# A nanobody on the strand-and-loop face of a DUF985 domain protein

The target was a DUF985 domain-containing protein from Parvularculaceae, a family of bacteria. DUF stands for "domain of unknown function". The chain modelled here may be one domain of the full protein.

Target sequence: MRQLTAEDVIAEFRLLPHPFDGWYARIETSVAHPVRYHYLIRSGEYAAWHRTGGRLVVTHIDGAPLTLTLSDGGRATRSHILHESREHSCMVEDTEWRTWESLGHWSLMIVSAERKSHFLRWSLAPDDWHPEPG

The binder was a nanobody (VHH), a single antibody domain that meets its target mainly through three loops, CDR1, CDR2 and CDR3. Its residues are numbered sequentially along the chain, not by an antibody scheme.

Starting binder sequence: EVQLAESGGGLVEPGGSLRLSCAASGRTFSDLFMGWGRQAPGKQRELVATIDHDGITRYVDSVKGRFTISRDNAKNTVYLQMNSLKPEDTAVYYCNAAYDSDDDYLEQSWGQGTQVTVSS

Structure prediction before any mutation:
Amino acid sequence: MRQLTAEDVIAEFRLLPHPFDGWYARIETSVAHPVRYHYLIRSGEYAAWHRTGGRLVVTHIDGAPLTLTLSDGGRATRSHILHESREHSCMVEDTEWRTWESLGHWSLMIVSAERKSHFLRWSLAPDDWHPEPG
Amino acid sequence: EVQLAESGGGLVEPGGSLRLSCAASGRTFSDLFMGWGRQAPGKQRELVATIDHDGITRYVDSVKGRFTISRDNAKNTVYLQMNSLKPEDTAVYYCNAAYDSDDDYLEQSWGQGTQVTVSS
């Protein structure tokens, strides 16, 4: 029995390329908010360091564990390893720069975003930017 | 809704160059996150270059150093300069715009595509 590849998951969930790397699709719900997405990141893909205009909740739902790294105001970092059987979700404040990466072939998440977390209010860091050492 | 119109594709020899253009309308252009995707036969469509509303660019590794994305907000136009073209770059190239929908979701619009063929 073959393990699912990232491409199998992308096709099954009809995921689209995300502008910050990775793959996403809107989750239709009966309520207007929070807005919710499936989000997949593959081995070797990294979310660029970014912030949003509002709070996010990132929940791991399938695949390899996810490392979520946060930096409040661009200062020293802290990391969470998200996995469905352990710490499976993390709240991210709008003041926190964040990035994430998969610890295996792929990781699948649900990202839930407050209304104020509009794409137009996302800030993307340049490729060579890193938080200041703590 | 965002309308996108690509131009500039064609047939070119390996090592050659092409410049793609895409005009956008229907939303305030300076609010759009612009990009170029491509789809080779039998492959999934993938973004290869993006430029955000602040001008920050990102590229996939296979095109870094060869492709340059740029935008002209006065002309509502995004460009892709493609240099040192390889046969592996043969694909339909699609303009892409990402923006917030009226119900607060990240939405994307794609153009109709322009064929780029790199062959000797």
């Amino acid at each position: 029995m073959r393990q699912l590849t990232a491409e199998d998951v992308i096709a099954e969930f009809r995921l689209l390329p995300h502008p910050f790397d990775g793959w996403y699709a809107r989750i239709e719900t009966s309520v207007a908010h929070p807005v919710r997405y499936h989000y997949l990141i593959r081995s070797g893909e990294y979310a660029a360091w970014h912030r949003t205009g509002g709070r996010l909740v990132v929940t791991h739902i399938d695949g390899a564990p996810l490392t979520l790294t946060l930096s409040d105001g661009g200062r020293a970092t802290r990391s969470h390893i998200l996995h469905e059987s352990r710490e499976h979700s993390c709240m991210v404040e709008d003041t926190e720069w964040r990035t994430w990466e998969s610890l295996g072939h792929w990781s699948l998440m649900i990202v839930s975003a407050e209304r104020k977390s509009h794409f137009l209010r996302w800030s993307l860091a340049p490729d060579d930017w890193h938080p200041e050492p703590g | 809704e965002v309308q996108l119109a690509e131009s500039g594709g064609g047939l070119v020899e390996p090592g050659g160059s092409l410049r793609l253009s895409c005009a956008a309308s229907g939303r305030t252009f300076s609010d759009l996150f612009m990009g170029w995707g491509r789809q080779a036969p039998g492959k999934q469509r993938e973004l290869v270059a993006t430029i955000d509303h602040d001008g920050i660019t990102r590229y996939v590794d296979s095109v870094k150093g060869r492709f340059t994305i740029s935008r002209d907000n006065a002309k509502n136009t995004v460009y892709l300069q493609m240099n040192s073209l390889k046969p592996e770059d043969t694909a339909v190239y699609y303009c892409n715009a990402a923006y917030d929908s009226d119900d607060d979701y990240l939405e994307q619009s794609w153009g109709q595509g322009t064929q780029v063929t790199v062959s000797s």

The site combined β-strands with neighbouring loops. One part was largely nonpolar: the target's P17, P19 and F20 on one side, L124 and P126 on another. Another part, formed by strand residues Y24, R26, V35 and Y37, mixed aromatic, aliphatic and positively charged side chains. R115 and K116 added more positive charge, while D127 offered a negative one.

In the starting model, the binder's F33 (CDR1) packed against P19 and F20, and I56 (CDR2) against L124 and P126. R58 (CDR2) paired with D127. In CDR3, Y105 lay against R26, V35 and Y37, L106 sat among H18, P19, Y24 and Y37, and the acids D103, D104 and E107 faced the target's basic residues.

Structures and outcomes alike were computed; no experiment has checked whether any change truly helped or hurt binding. Each design below was compared with the incumbent, the best design up to that point.

1. The first edit was Y105→D, in CDR3. Y105 packed on the target's R26, V35 and Y37, and its side chain hydrogen-bonded to the backbone of I27 and R36. With aspartate there, the modelled interaction got weaker, and the incumbent stayed. D105 kept only a hydrogen bond to Y37, and the salt bridges from D103 to R26 and D104 to R115 disappeared. A short acid probably could not replace the packing of an aromatic ring.

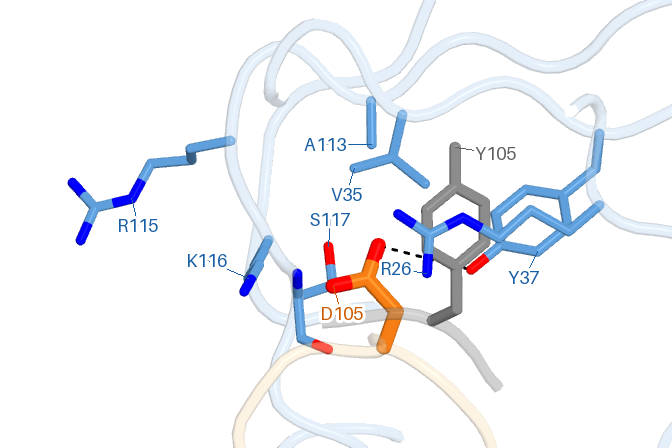
Close-up of Y105→D, with the old side chain in gray, the new one in orange and target residues including R26, V35 and Y37 in blue. Each close-up shows one of several predicted models, with close polar atoms joined by dashes; the text goes by what most predictions agree on, which may be fewer bonds.

2. The next design joined T50→G, D52→L and R58→Q in CDR2 with Y105→F in CDR3. T50 and D52 made only marginal contact, with P19 and L124 respectively, while R58 packed on A48 and paired with D127. The modelled interaction was weaker than the incumbent's, so none of the four was kept. L52 and Q58 both packed on L124, but the salt bridge to D127 was gone. F105 still packed on R26, V35 and Y37 without the hydrogen bonds to backbone, as expected for a ring lacking a hydroxyl. The separate effects cannot be told apart.

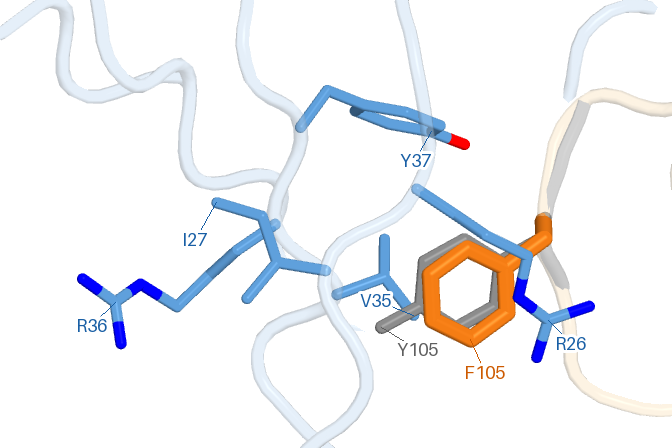
Close-up of Y105→F, with target residues R26, I27, V35, R36 and Y37.

3. Four edits came together here: T50→F in CDR2, and D100→I, Y105→A and L106→M in CDR3. D100 had packed on H118, F119 and L120 and hydrogen-bonded to the backbone of the last two; L106 had packed on H18, P19, Y24 and Y37. This design's modelled interaction was much weaker, and the incumbent remained. F50 did gain packing on P19 and F20, and M106 reached W122. Against that, I100 touched only L120 and A105 only R26. Lost packing and polar contacts in CDR3 may explain the drop, though no single edit can be blamed.

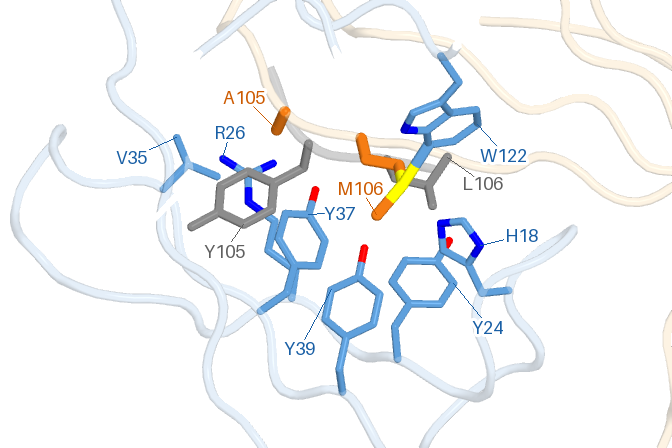
Close-up of L106→M and Y105→A, with target residues including H18, Y24, R26, V35, Y37 and W122.

4. I56→F changed a CDR2 residue that packed on L124 and P126. The modelled interaction weakened, and isoleucine was retained. F56 packed on P126 but no longer on L124, and nearby R58 lost its salt bridge with D127. The larger, flat ring may have suited this nonpolar spot less well than the compact branched side chain.

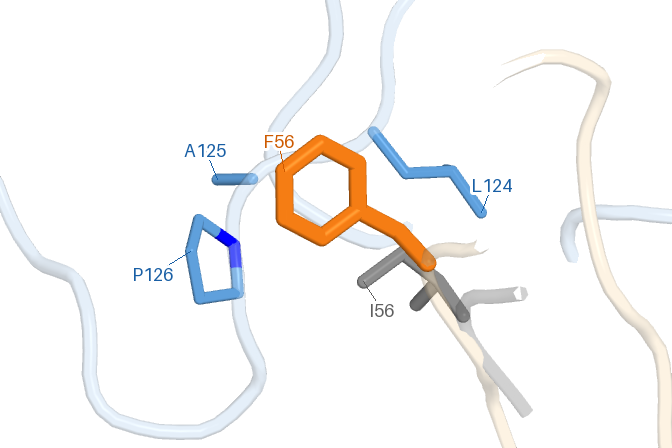
Close-up of I56→F, with target residues L124, A125 and P126.

5. Y105→I put a branched aliphatic side chain where the tyrosine had packed on R26, V35 and Y37 and hydrogen-bonded to the backbone of I27 and R36. Again the modelled interaction was weaker than the incumbent's. I105 packed on R26 and V35 but not Y37, and had no polar group with which to restore the hydrogen bonds. D103 also lost its salt bridge with R26, and L106 its backbone hydrogen bond to Y24. Greasiness alone was apparently not enough here.

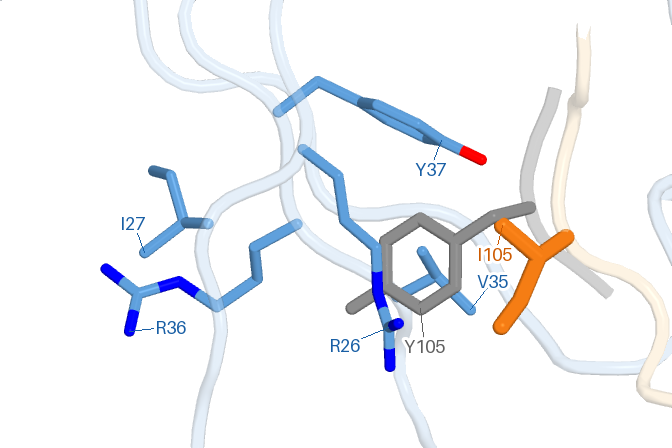
Close-up of Y105→I, with target residues R26, I27, V35, R36 and Y37.

6. D52→S replaced a CDR2 acid that only grazed L124. The modelled interaction got stronger, and S52 was carried forward in a new incumbent. Serine itself touched L124 no more than aspartate had. The gain appeared next door, where T50 now packed on P19 and hydrogen-bonded to its backbone, although L106 lost its packing on H18. Removing a charge beside a nonpolar leucine may have helped.

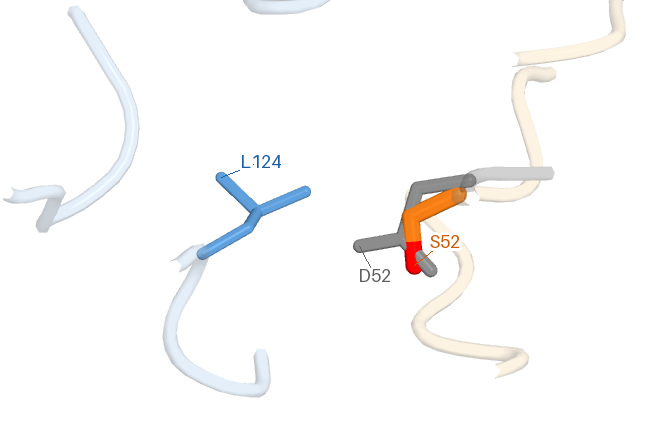
Close-up of D52→S, with target residue L124.

7. Y105→N was tried on the S52 background, where Y105 packed on R26, V35 and Y37. The result was a much weaker modelled interaction, and the tyrosine stayed. N105 packed on and hydrogen-bonded to R26 but left V35 and Y37. New contacts elsewhere, from R58 to F20 and K64 to D127, did not make up for this. A small polar side chain probably covered too little of the surface.

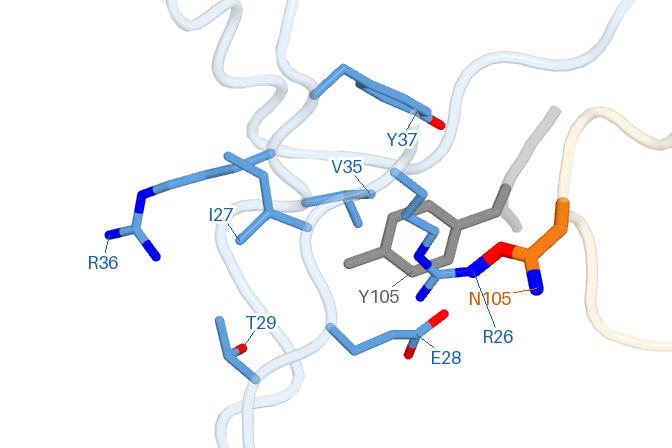
Close-up of Y105→N, with target residues including R26, V35 and Y37.

8. T57→S trimmed a methyl group from a CDR2 residue at the fringe of the interface, close to D127. The modelled interaction was essentially unchanged, and the incumbent kept T57. S57 had no lasting contact with the target. F33 picked up L120 and D104 paired with K116, without visible benefit. So small a change at the margin would be expected to matter little.

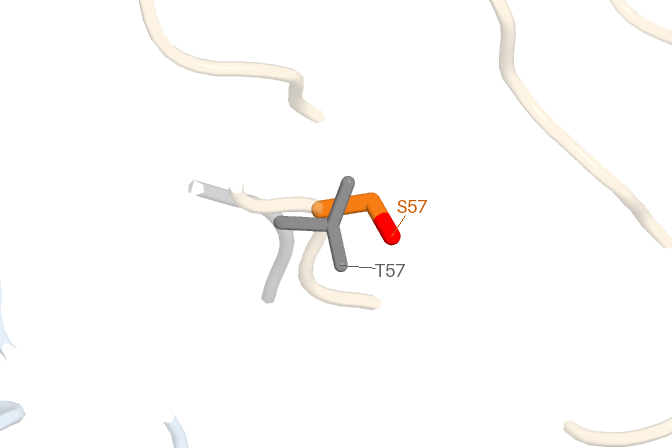
Close-up of T57→S, with no target residue near enough to be drawn.

9. This design combined T50→H and S52→R in CDR2 with D100→E and Y105→M in CDR3. T50 held P19, S52 skirted L124, D100 packed on H118 and F119 and hydrogen-bonded to the backbone of F119, and Y105 packed on R26, V35 and Y37. The modelled interaction became much weaker, and all four edits were dropped. The model did not settle on a reliable placement for this variant, so there are no new contacts to interpret and no way to divide the blame.

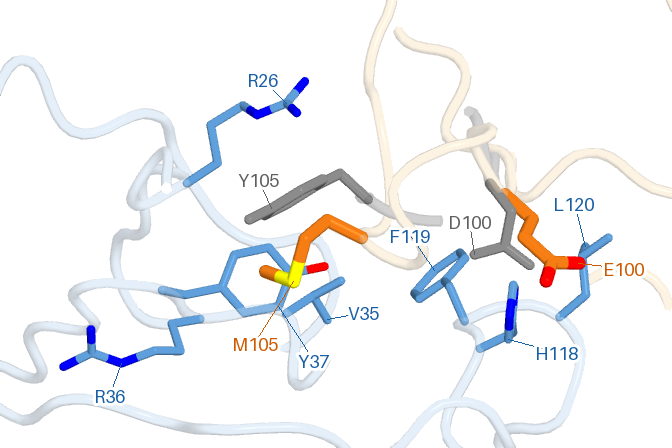
Close-up of Y105→M and D100→E, the variant laid onto the earlier design's pose, with target residues including R26, V35, Y37, H118 and F119.

10. D104→Q altered a CDR3 residue that made only slight contact with Y37 and H118. The modelled interaction held level, so D104 remained. This was despite many new contacts: Q104 packed on T52, G54, A113 and K116 and hydrogen-bonded to T52 and to the backbone of G54, R55 and E114. Y105 lost its packing on V35, but the contacts do not explain why so large a gain in touch brought no predicted improvement.

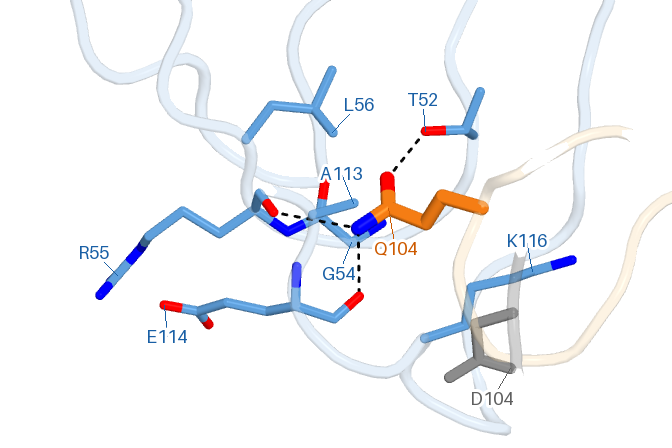
Close-up of D104→Q, the old binder laid onto the new pose, with target residues including T52, G54, A113, E114 and K116.

11. F33→I in CDR1 was paired with H53→S in CDR2. F33 packed on F20 and F119, while H53 lay at the edge of L120 and W122. Together they left the modelled interaction about where it was, and neither was adopted. I33 kept F20 but not F119, and S53 only brushed R121. An aliphatic side chain could apparently stand in for the aromatic one against F20.

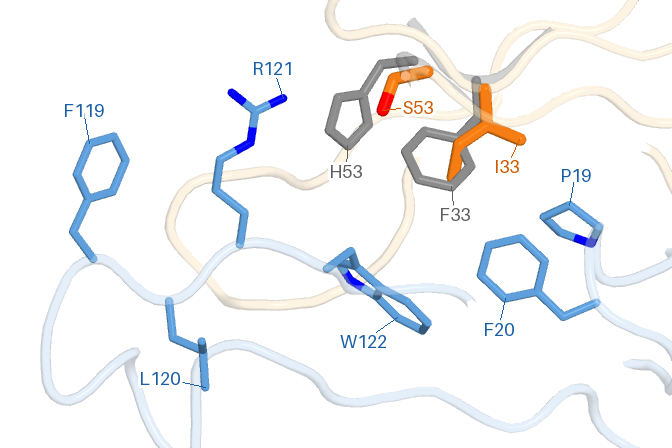
Close-up of F33→I and H53→S, with target residues including P19, F20, F119, L120 and W122.

12. Two CDR3 edits, D100→Q and D104→P, were made together. D100 packed on H118 and F119 and hydrogen-bonded to the backbone of F119; D104 had only marginal contacts. The modelled interaction got stronger, and both edits passed into the new incumbent. Q100 packed on W122 and hydrogen-bonded to its backbone, P104 packed on T52, G54, L56 and A113, and R58 gained F20. Exchanging two charges for a neutral polar group and a compact nonpolar one may have suited these surroundings, but the pair cannot be separated.

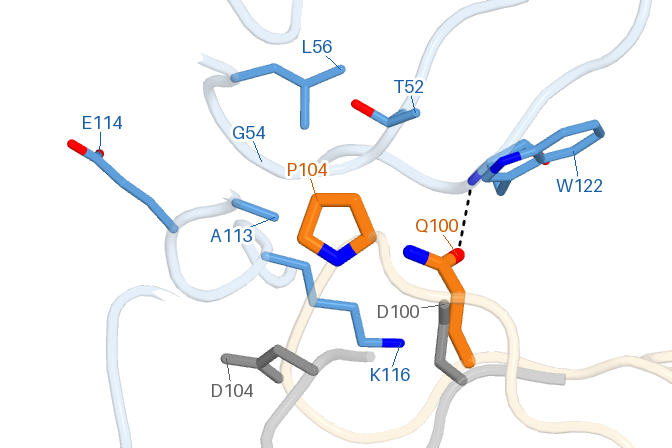
Close-up of D104→P and D100→Q, the old binder laid onto the new pose, with target residues including T52, G54, L56, A113 and W122.

13. F33→I was combined with D102→E in CDR3. F33 now packed on F20 and W122, while D102 formed a salt bridge with R115 and a backbone-to-backbone hydrogen bond with K116. The modelled interaction did not shift appreciably, and the incumbent stood. I33 packed on F20 alone; E102 turned to R26 for its salt bridge and packed on V35. Keeping a negative charge near several basic residues may have cushioned the change.

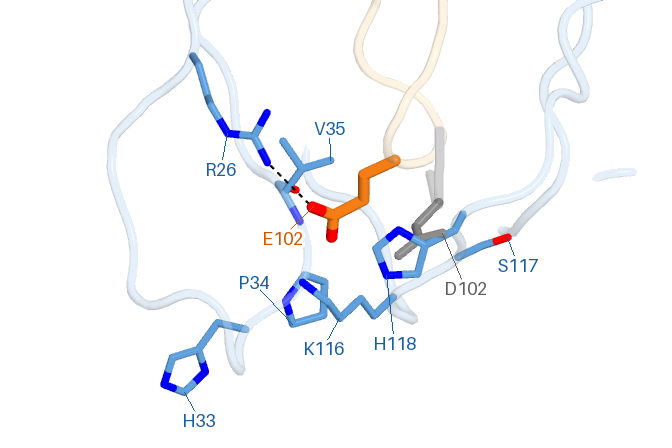
Close-up of D102→E, with target residues including R26, H33, V35 and K116.

14. D102→E was then made alone, replacing the same salt bridge with R115 and backbone link to K116. The modelled interaction was again about equal, and D102 was retained. E102 preserved both contacts and also packed on R115. The shared negative charge is a plausible reason that the two acids were interchangeable.

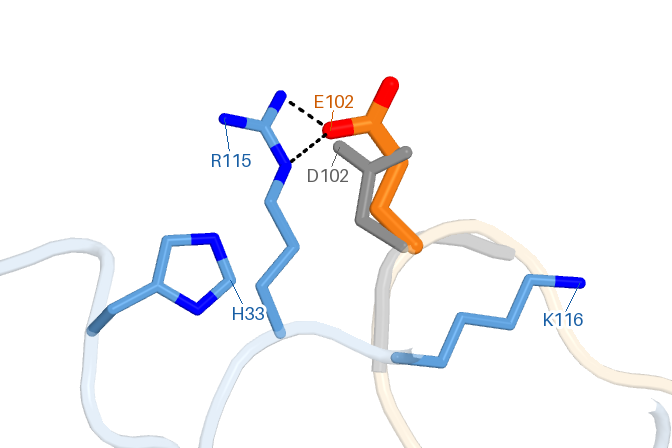
Close-up of D102→E, with target residues H33, R115 and K116.

15. Y105→L addressed a tyrosine that now packed on Y24, A25, R26, V35 and Y37 and hydrogen-bonded to the backbone of R26. Leucine gave a weaker modelled interaction and was not kept. L105 packed on Y37, V111 and A113 instead, while L106 lost P19 and Y24. D103 regained a salt bridge with R26, which was not enough. Leucine lacks both the aromatic ring and the polar hydroxyl.

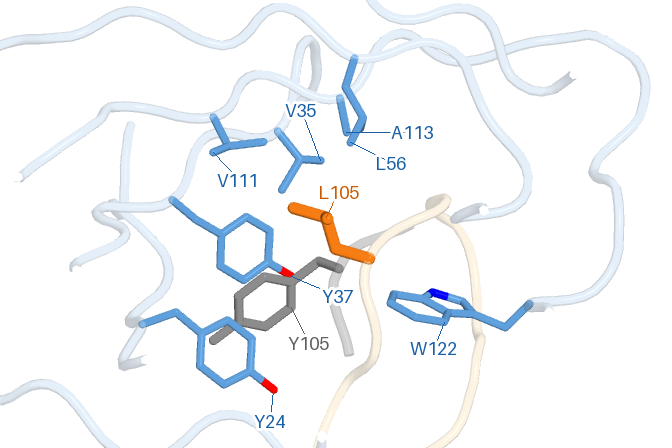
Close-up of Y105→L, with target residues including Y24, V35, Y37, V111 and A113.

16. This design brought together F33→I, S52→V, H53→S and S101→L. F33 packed on F20 and W122, H53 hydrogen-bonded to the backbone of W122, and S52 and S101 made only faint contact with L124 and K116. The modelled interaction got stronger, and all four edits entered the new incumbent. I33 packed on P19, F20 and W122, V52 packed on W122, and L47 gained P19. Some contacts went, including that of R58 with F20. Added nonpolar packing may have helped, but the four contributions remain unresolved.

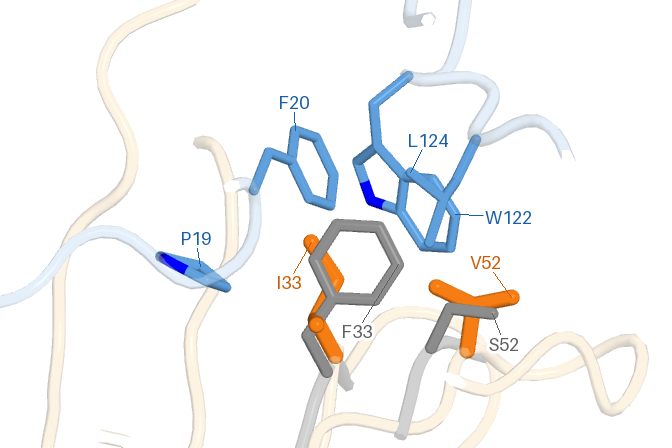
Close-up of F33→I and S52→V, with target residues P19, F20, W122 and L124.

17. The last design carried S30→Y, V52→L, Y105→I and E107→W. S30 barely met R121, V52 packed on W122, Y105 held its strand contacts and the backbone of R26, and E107 formed a salt bridge with R26. The modelled interaction was much weaker, and the incumbent was unchanged. L52 moved to F20 and L124, I105 only grazed Y24, and W107 found no lasting contact. Losing the tyrosine's packing and the glutamate's charge may both have contributed.

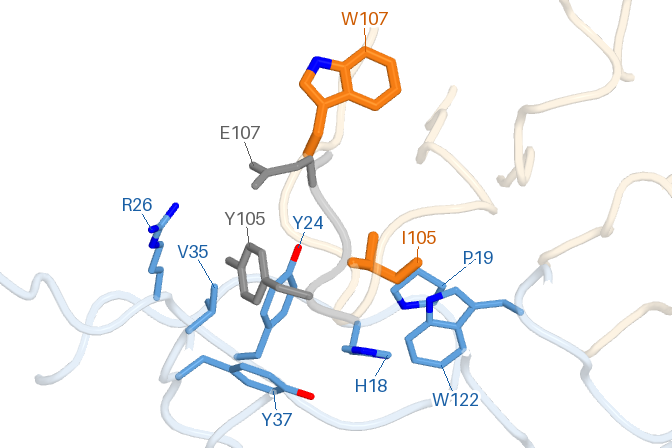
Close-up of Y105→I and E107→W, with target residues including Y24, R26, V35, Y37 and W122.

The best design was therefore the one carrying F33→I, D52→V (by way of serine), H53→S, D100→Q, S101→L and D104→P. Its modelled interaction was much stronger than that of the starting binder.

Final binder sequence: EVQLAESGGGLVEPGGSLRLSCAASGRTFSDLIMGWGRQAPGKQRELVATIVSDGITRYVDSVKGRFTISRDNAKNTVYLQMNSLKPEDTAVYYCNAAYQLDDPYLEQSWGQGTQVTVSS

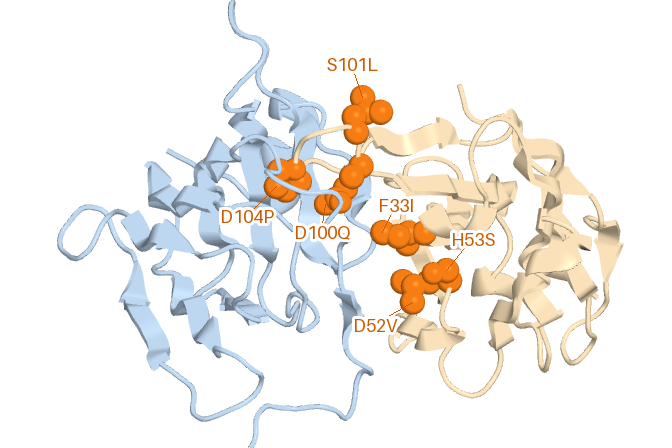
The whole final complex, with the target in pale blue, the binder in pale orange and the side chains that differ from the start as orange spheres.

What this target wants from a binder, as far as the predictions go, is first a tyrosine at 105. It packed among Y24, A25, R26, V35 and Y37 and hydrogen-bonded to the backbone of R26. Aspartate, asparagine, isoleucine and leucine each weakened the modelled interaction when tried alone; phenylalanine, alanine and methionine appeared only in weaker combinations. The predictions favor a side chain that is both aromatic and polar.

Around it, acids suit the basic patch. At 102, aspartate and glutamate served equally well near R115. E107 paired with R26, and replacing it with tryptophan coincided with a large loss, though among other edits. Negative charge was not favored everywhere: losing it at 52 helped, and losing it at 100 and 104 together did too.

The nonpolar areas favor compact side chains. I56 fits L124, A125 and P126, and phenylalanine was worse there. I33 against P19, F20 and W122, V52 against W122, and P104 beside T52, G54, L56 and A113 all belong to the best design, but their individual worth is unproven. T50 supports P19 by packing and a hydrogen bond, and R58 pairs with D21 and D127; both are sensible to keep, though their replacements were tested only in groups.

The predictions advise against giving up Y105, enlarging I56 to phenylalanine, or placing an acid beside L124. They also caution that more contacts need not mean a better design, as glutamine at 104 showed.